Side-chain substitutions in a nanobody modelled against a DUF4325 domain

The starting design is a 121-residue nanobody that sits mainly on a helical face of its target, a DUF4325 domain-containing protein from an Oxalobacteraceae bacterium. All structures and binding outcomes here are computed, and none is measured in an assay.

Target sequence: MKPSLRTPNEIGIRFLGSRDRARELRHQVEKMLAESGEVTLDFSDIQVGQSFVDELVGVLLLVRGPGVLEQLIFKSCAPNVRAAIEFVVADRYDEYVRTRAH

Starting design: QVQLQESGGGLVQPGGSLRLSCAASGRTFSDNSMSWFRQAPGKEREFVAVAPAGGGPAFYADSVQGRFTVSRDDAKNTVYLQMNSLKPEDTAVYYCAISEWENGRISFPYWGQGTQVTVSS

Predicted structure:
Amino acid sequence: MKPSLRTPNEIGIRFLGSRDRARELRHQVEKMLAESGEVTLDFSDIQVGQSFVDELVGVLLLVRGPGVLEQLIFKSCAPNVRAAIEFVVADRYDEYVRTRAH
Amino acid sequence: QVQLQESGGGLVQPGGSLRLSCAASGRTFSDNSMSWFRQAPGKEREFVAVAPAGGGPAFYADSVQGRFTVSRDDAKNTVYLQMNSLKPEDTAVYYCAISEWENGRISFPYWGQGTQVTVSS
Repeated sequence: MKPSLRTPNEIGIRFLGSRDRARELRHQVEKMLAESGEVTLDFSDIQVGQSFVDELVGVLLLVRGPGVLEQLIFKSCAPNVRAAIEFVVADRYDEYVRTRAH
Repeated sequence: QVQLQESGGGLVQPGGSLRLSCAASGRTFSDNSMSWFRQAPGKEREFVAVAPAGGGPAFYADSVQGRFTVSRDDAKNTVYLQMNSLKPEDTAVYYCAISEWENGRISFPYWGQGTQVTVSS
């Protein structure tokens, strides 16, 4: 039986995970973006490292371009999570621009 | 127009200290996180520290935890990085950045031009 897909455009990030776990969540986020056009990432109850945030958000930004940030809402972020998001966004935006300038 | 200007870099011996400043202009940033990043030659840019808006606890990269202290003076629209017990591997161009958040959305950060820190004997 498939889980009921409720209309919430929100996904919970609940534990410090590996890049593998972040990749699984990123694929789910990509699917939700195709369906709803806006996704809320809820970071309550979680401590995340830079590599997890990079795989989840950074790869999204690099692949889809910086405009994807208009489709993402970051909820319940502790200061270290905000810092990781801030770094990842800045770093991957810089990479996106450099690789597209050619 | 927003501008960020880092200062305070220089040459220092291992074990020494430096204090970096980043002065922001163009508007007030008391409601924004102010962060430090660095980039060594041939390496990727990396996070160093963040001073969150509203006086929340600072966050540091593991490599600088316990040696660096970030602070801010909102009246001067300025963020500082006190760097103690400097090591050769801290050699890099140091950048400040200001992240903009609105209703849970992040926009692209403002970046400074960078200031060089060189740690060598």

Numbering runs sequentially along each chain, without an antibody scheme. The binder's CDR3 supplies most contacts, lying across target I85, E86, V89 and A90 and reaching the strand that bears I73 and F74. In the binder's framework, F37 and F47 meet target F87, and R45 forms a salt bridge with target D94. Each trial makes one substitution in the working design, the best binder so far.

Trial 1 makes S33K in CDR1, where the serine only grazes target E86. Given this lysine, the binder is predicted to bind far worse. No reliable pose emerges. Although lysine could pair with E86, its length and its charge near target R82 may count against it.

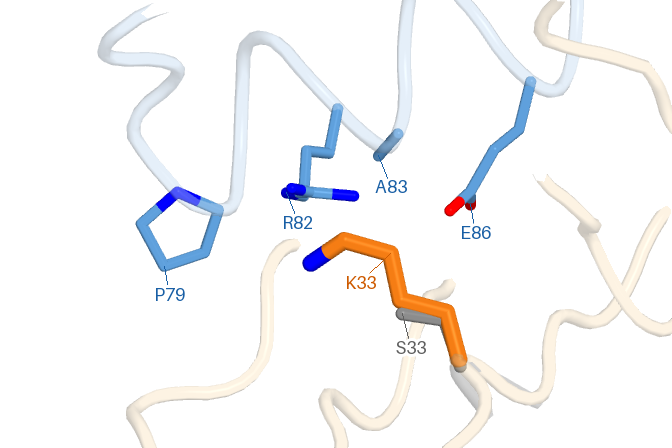
S33K laid onto the earlier design's pose near target P79, R82, A83 and E86, with the old side chain gray, the new one orange and target residues blue. Throughout, dashed lines are the polar contacts of just the one model drawn; the discussion ignores those that don't recur across predictions.

Trial 2 makes V50A in CDR2, shortening a valine in marginal contact with target A83 and E86. Predicted engagement persists essentially unchanged, and the valine stays. Alanine makes no lasting contact. Binder F47 leaves target A83, while binder W111 gains a hydrogen bond to the target A90 backbone. The valine apparently contributes little.

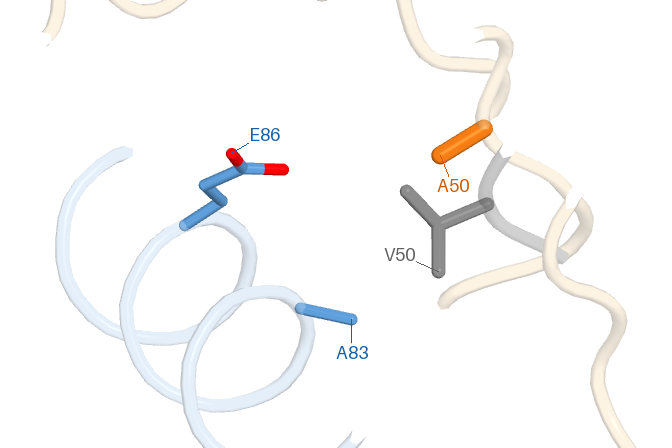
V50A with target A83 and E86.

Trial 3 makes P52G at a CDR2 proline with no persistent target contact. This makes for a comparable binder in the prediction, and is not kept. Glycine also stays clear of the target, and binder F47 again leaves target A83. The proline's rigidity seems dispensable.

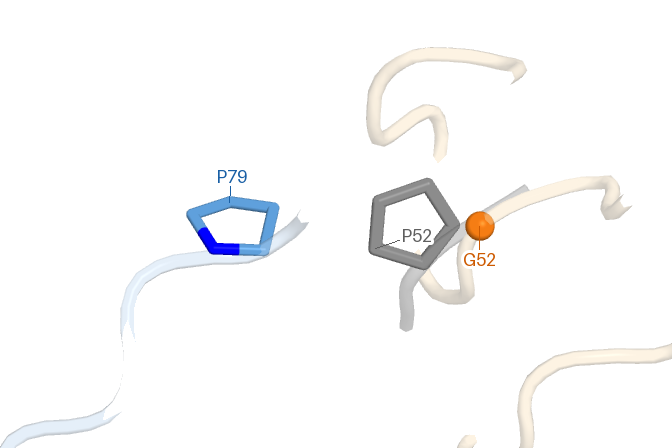
P52G with target P79.

Trial 4 makes S99K in CDR3, where the serine rests against target E86. The modelled complex seems more loosely bound. Its pose is uncertain, suggesting that a long side chain fits poorly here even with a charge complementary to E86.

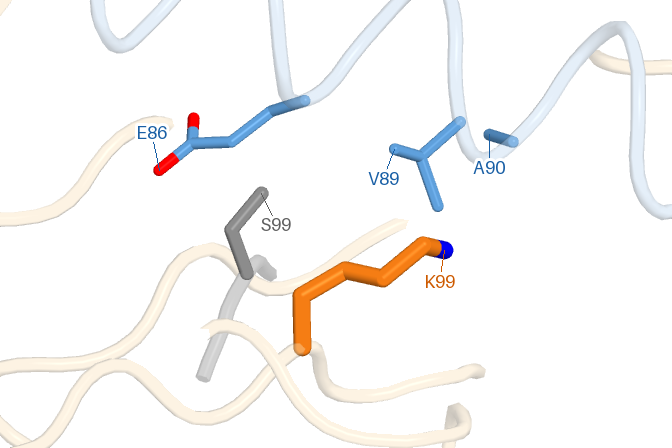
S99K with target E86, V89 and A90.

Trial 5 makes W101R in CDR3. The tryptophan lies against target F74, R82, I85 and E86, and hydrogen-bonds to E86. The substitution is predicted to hinder binding severely. The variant cannot be placed with confidence. Arginine can donate hydrogen bonds, but probably cannot replace the broad ring on this partly nonpolar patch.

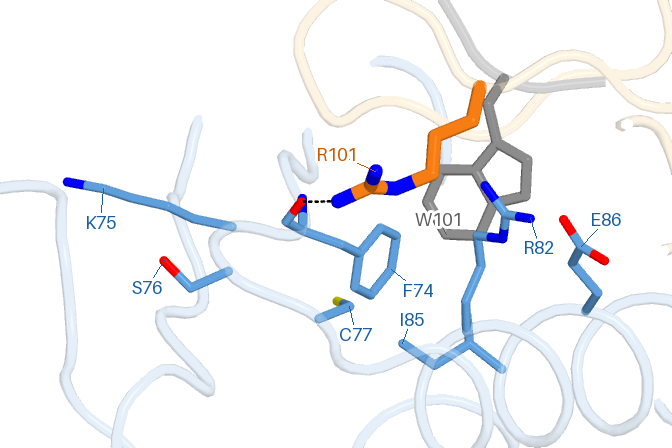
W101R with target F74, R82, I85 and E86 among the residues drawn.

Trial 6 makes W101E, replacing the same ring and its bond to target E86. This binder is expected to engage far less tightly than the working design. Again no dependable pose results. With both charges faring badly, loss of the indole is the likely common cause.

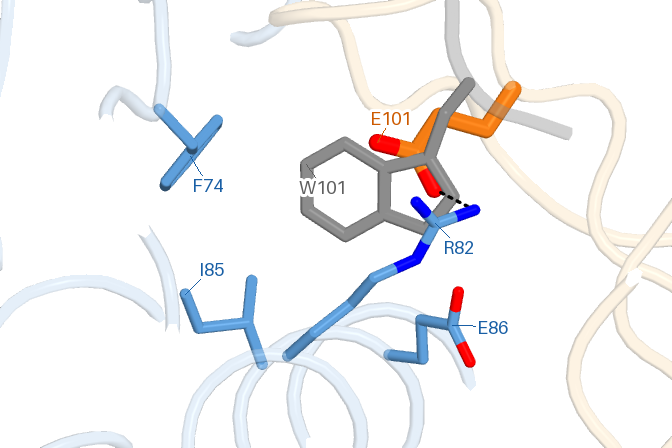
W101E with target F74, R82, I85 and E86.

Trial 7 makes S99D at the serine adjoining target E86. Given aspartate here, the binder is predicted to bind worse. The pose is unresolved. Repulsion from E86 is plausible, but lysine also does poorly, so limited room may be the shared problem.

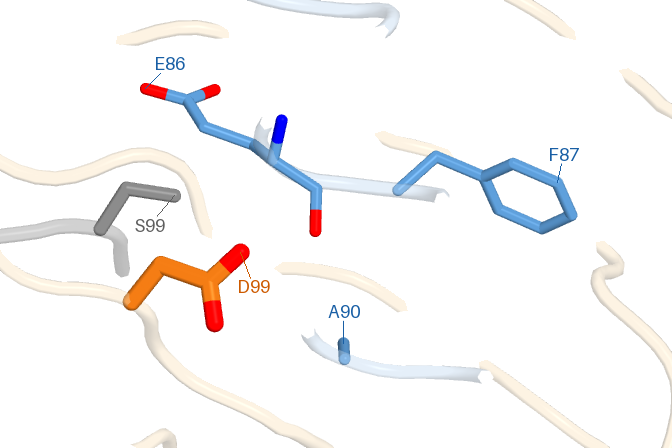
S99D with target E86, F87 and A90.

Trial 8 makes F59W in CDR2, where phenylalanine just brushes target N80. Computed engagement remains about the same, so the phenylalanine stays. Tryptophan reaches target A83, A84 and F87, while binder F47 loses A83. The new contacts may simply offset the lost one.

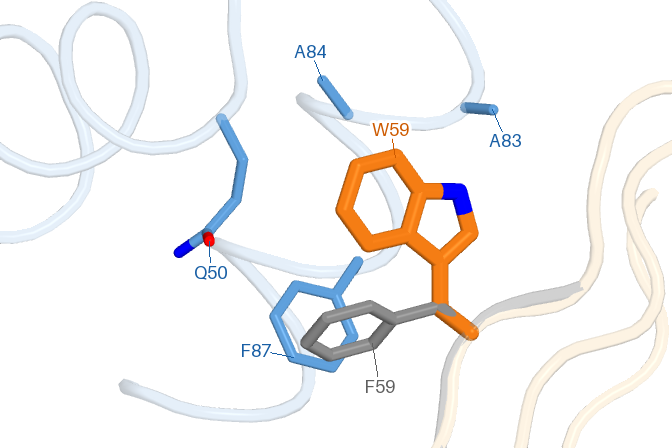
F59W with target Q50, A83, A84 and F87, the old binder laid onto the new pose.

Trial 9 makes G104V in CDR3, where glycine shares a backbone hydrogen bond with target F74. This makes for a worse predicted binder. No trustworthy pose is found. Valine branches close to the main chain and may disfavor the loop shape needed to pair with the target strand.

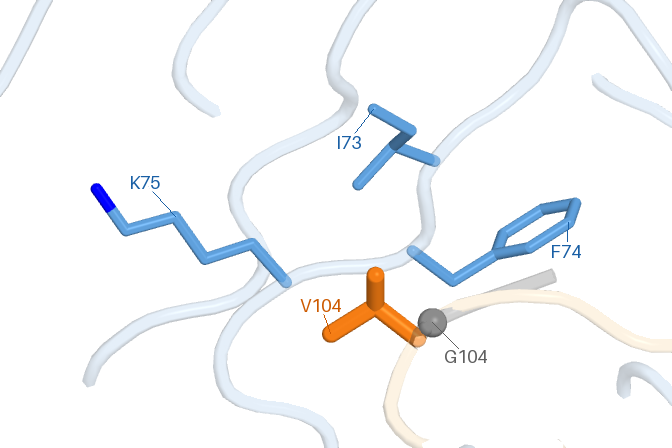
G104V with target I73, F74 and K75.

Trial 10 makes S33H, replacing the serine at the fringe of target E86. The modelled complex seems more loosely bound. Its arrangement is uncertain, and the ring may be too bulky beside target R82 and E86.

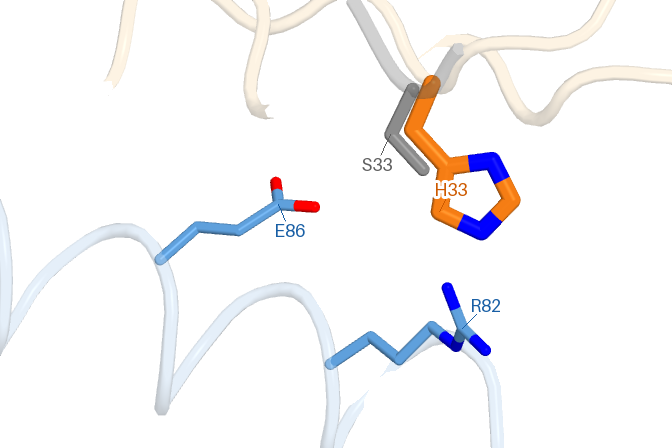
S33H with target R82 and E86.

Trial 11 makes S33R at that same lightly touching serine. The substitution is predicted to hinder binding. It yields no reliable pose, and, as with lysine, a long cation may be unwelcome near target R82.

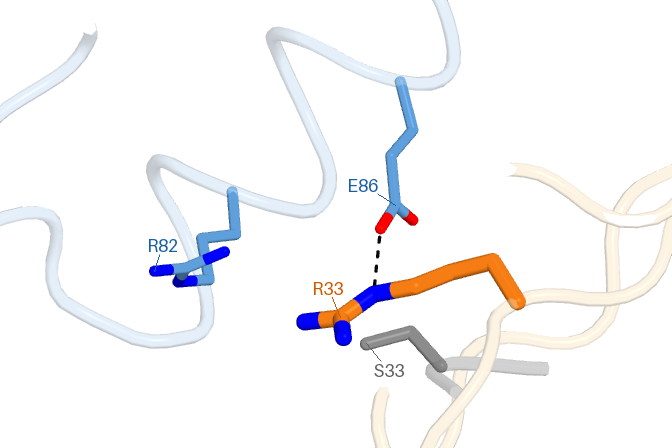
S33R with target R82 and E86.

Trial 12 makes G104N at the glycine whose backbone pairs with target F74. This binder is expected to engage more tightly, and it becomes the working design. Asparagine preserves the backbone bond and adds a hydrogen bond to target R82, although binder F47 leaves target A83. Unlike valine, asparagine readily adopts many turn conformations open to glycine, which may let it add a polar contact without disturbing the loop.

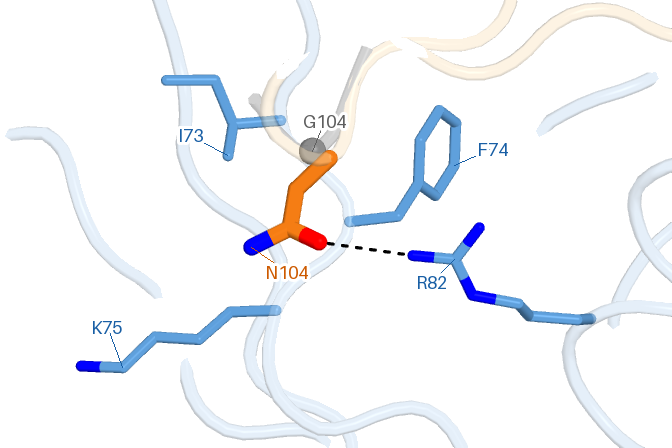
G104N with target I73, F74, K75 and R82.

Trial 13 makes F59Y. In the working design, this phenylalanine now leans on target P79. Given tyrosine, the binder is predicted to bind no differently, and the substitution is set aside. Tyrosine touches target P79 and N80. The similar results for three aromatic residues suggest a tolerant peripheral position.

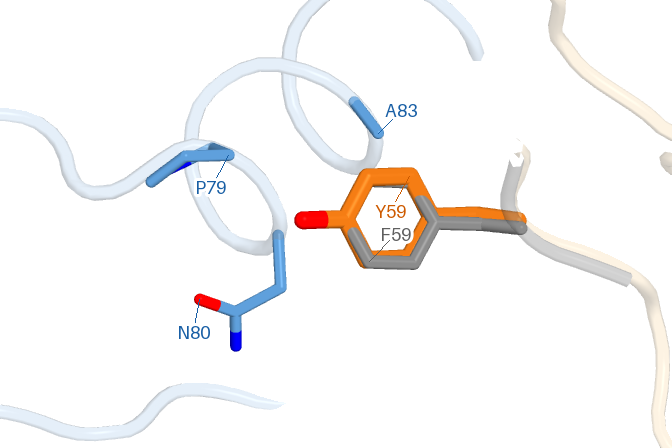
F59Y with target P79, N80 and A83.

Trial 14 makes S33D, at a serine that now hydrogen-bonds to target E86. Predicted engagement intensifies greatly, and D33 joins N104 in the working design. Aspartate forms a salt bridge with target R82 and lies against E86 despite their like charges. Binder N104 gives up its bond to R82, binder R45 gains target F87 and a salt bridge with D91, and binder F47 regains target A83. A short acid paired with R82 plausibly seats the whole binder better, consistent with the poor showing of lysine, histidine and arginine.

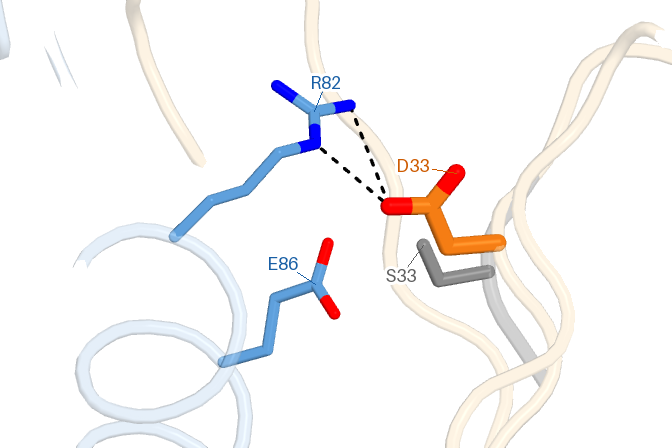
S33D with target R82 and E86.

Trial 15 makes F108P in CDR3, where phenylalanine contacts target P66, L69 and Y93. This makes for a better predicted binder and is carried forward. Proline retains L69 and Y93 but loses P66. The contacts do not explain the gain, though proline may stiffen the loop in a useful shape.

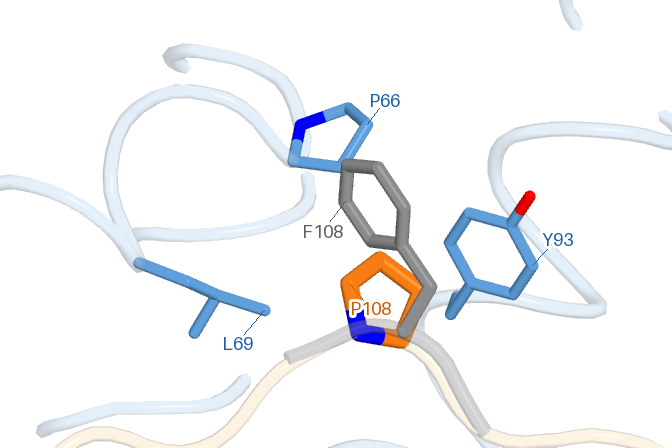
F108P with target P66, L69 and Y93.

Trial 16 makes I106L in CDR3, where isoleucine nestles among target F74, I85, E86 and V89. The modelled complex seems more loosely bound. Leucine loses F74, while binder R45 leaves target F87 and binder F47 and F59 leave target A83. As the two residues are isomers, side-chain shape probably matters here.

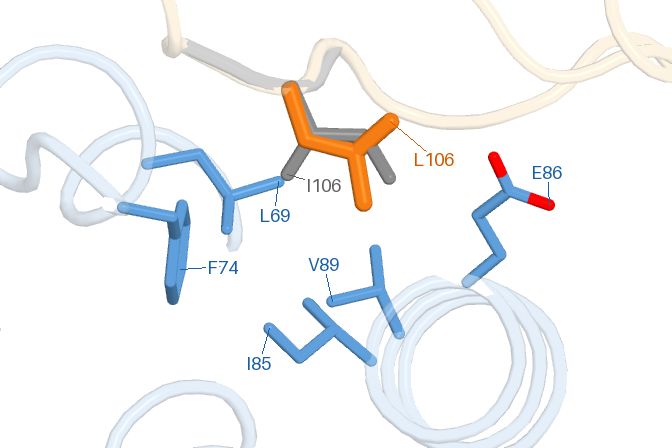
I106L with target L69, F74, I85, E86 and V89.

Trial 17 makes S99Y at the serine set against target E86. The substitution is predicted to hinder binding greatly. Tyrosine touches target E86 and A90, but binder R45, F47 and W111 lose contact with target F87, A83 and D94, respectively. The ring may wedge the framework away.

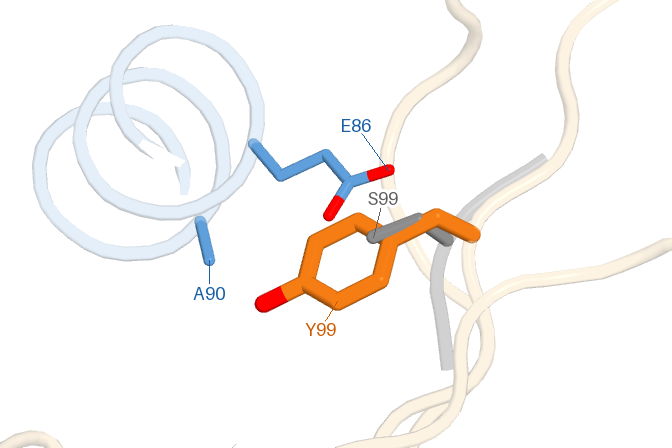
S99Y with target E86 and A90.

Trial 18 makes R105Q in CDR3. The arginine forms a salt bridge with target E38, hydrogen-bonds to the target E70 backbone and lies along I73. This binder is expected to engage far less tightly than the working design. Glutamine keeps the E70 and I73 contacts, which points to the missing salt bridge as the cause.

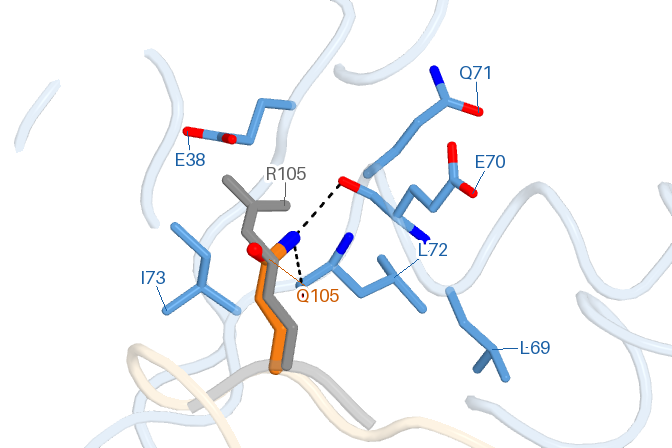
R105Q with target E38, E70 and I73 among the residues drawn.

Trial 19 makes S99L, again replacing the serine beside target E86. Given leucine, the binder is predicted to bind far worse. Leucine reaches target E86, V89 and A90, yet binder R45 leaves target F87 and binder F47 leaves target A83. Basic, acidic, aromatic and aliphatic replacements all fare worse in the predictions, so serine's small size is probably what suits this site.

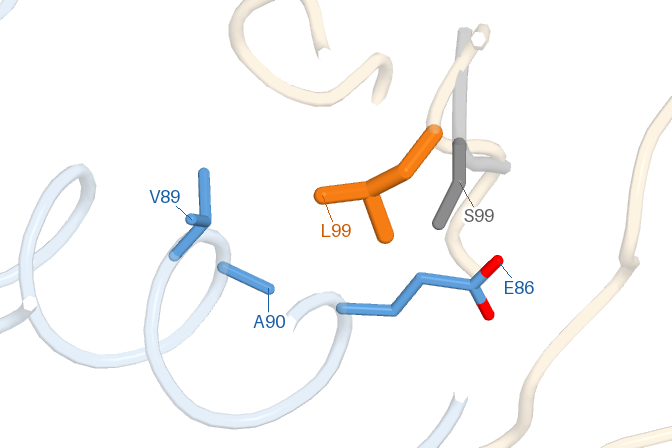
S99L with target E86, V89 and A90.

The best design overall carries S33D, G104N and F108P. It is predicted to bind far better than the starting design, and its interface is modelled with confidence.

Final design: QVQLQESGGGLVQPGGSLRLSCAASGRTFSDNDMSWFRQAPGKEREFVAVAPAGGGPAFYADSVQGRFTVSRDDAKNTVYLQMNSLKPEDTAVYYCAISEWENNRISPPYWGQGTQVTVSS

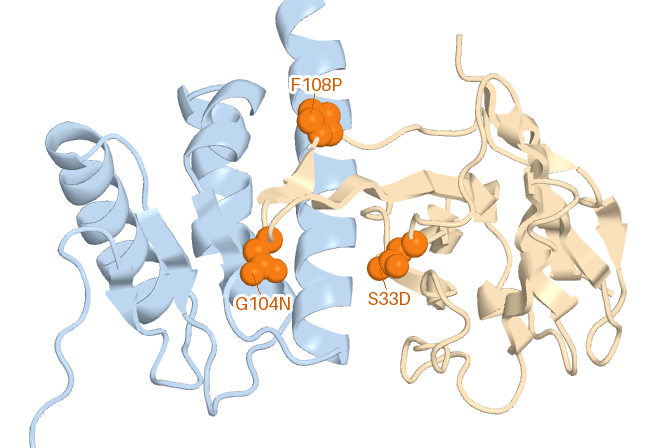
The final complex, with the target pale blue, the binder pale orange and side chains that differ from the start as orange spheres.

Against this target, the predictions favor a closely fitted CDR3 core, with tryptophan at binder position 101 and isoleucine at 106 covering target F74, I85 and E86, and a small serine at 99. They favor two charge pairs flanking that core, binder D33 with target R82 and binder R105 with target E38. Position 104 does best with asparagine, which preserves backbone pairing with target F74, and position 108 with proline beside target L69 and Y93. Binder framework residues F37, R45, F47 and W111 complete the interface around target F87, A90, D91 and D94, though none is itself varied. Binder positions 50, 52 and 59 tolerate the substitutions tried, without predicted gain.

The predictions disfavor large or basic residues at binder position 33, larger side chains at 99, a charged residue in place of W101, valine at 104, leucine at 106 and loss of the charge at 105. An added local contact appears to be worth little when it costs the framework its contacts with the target helix.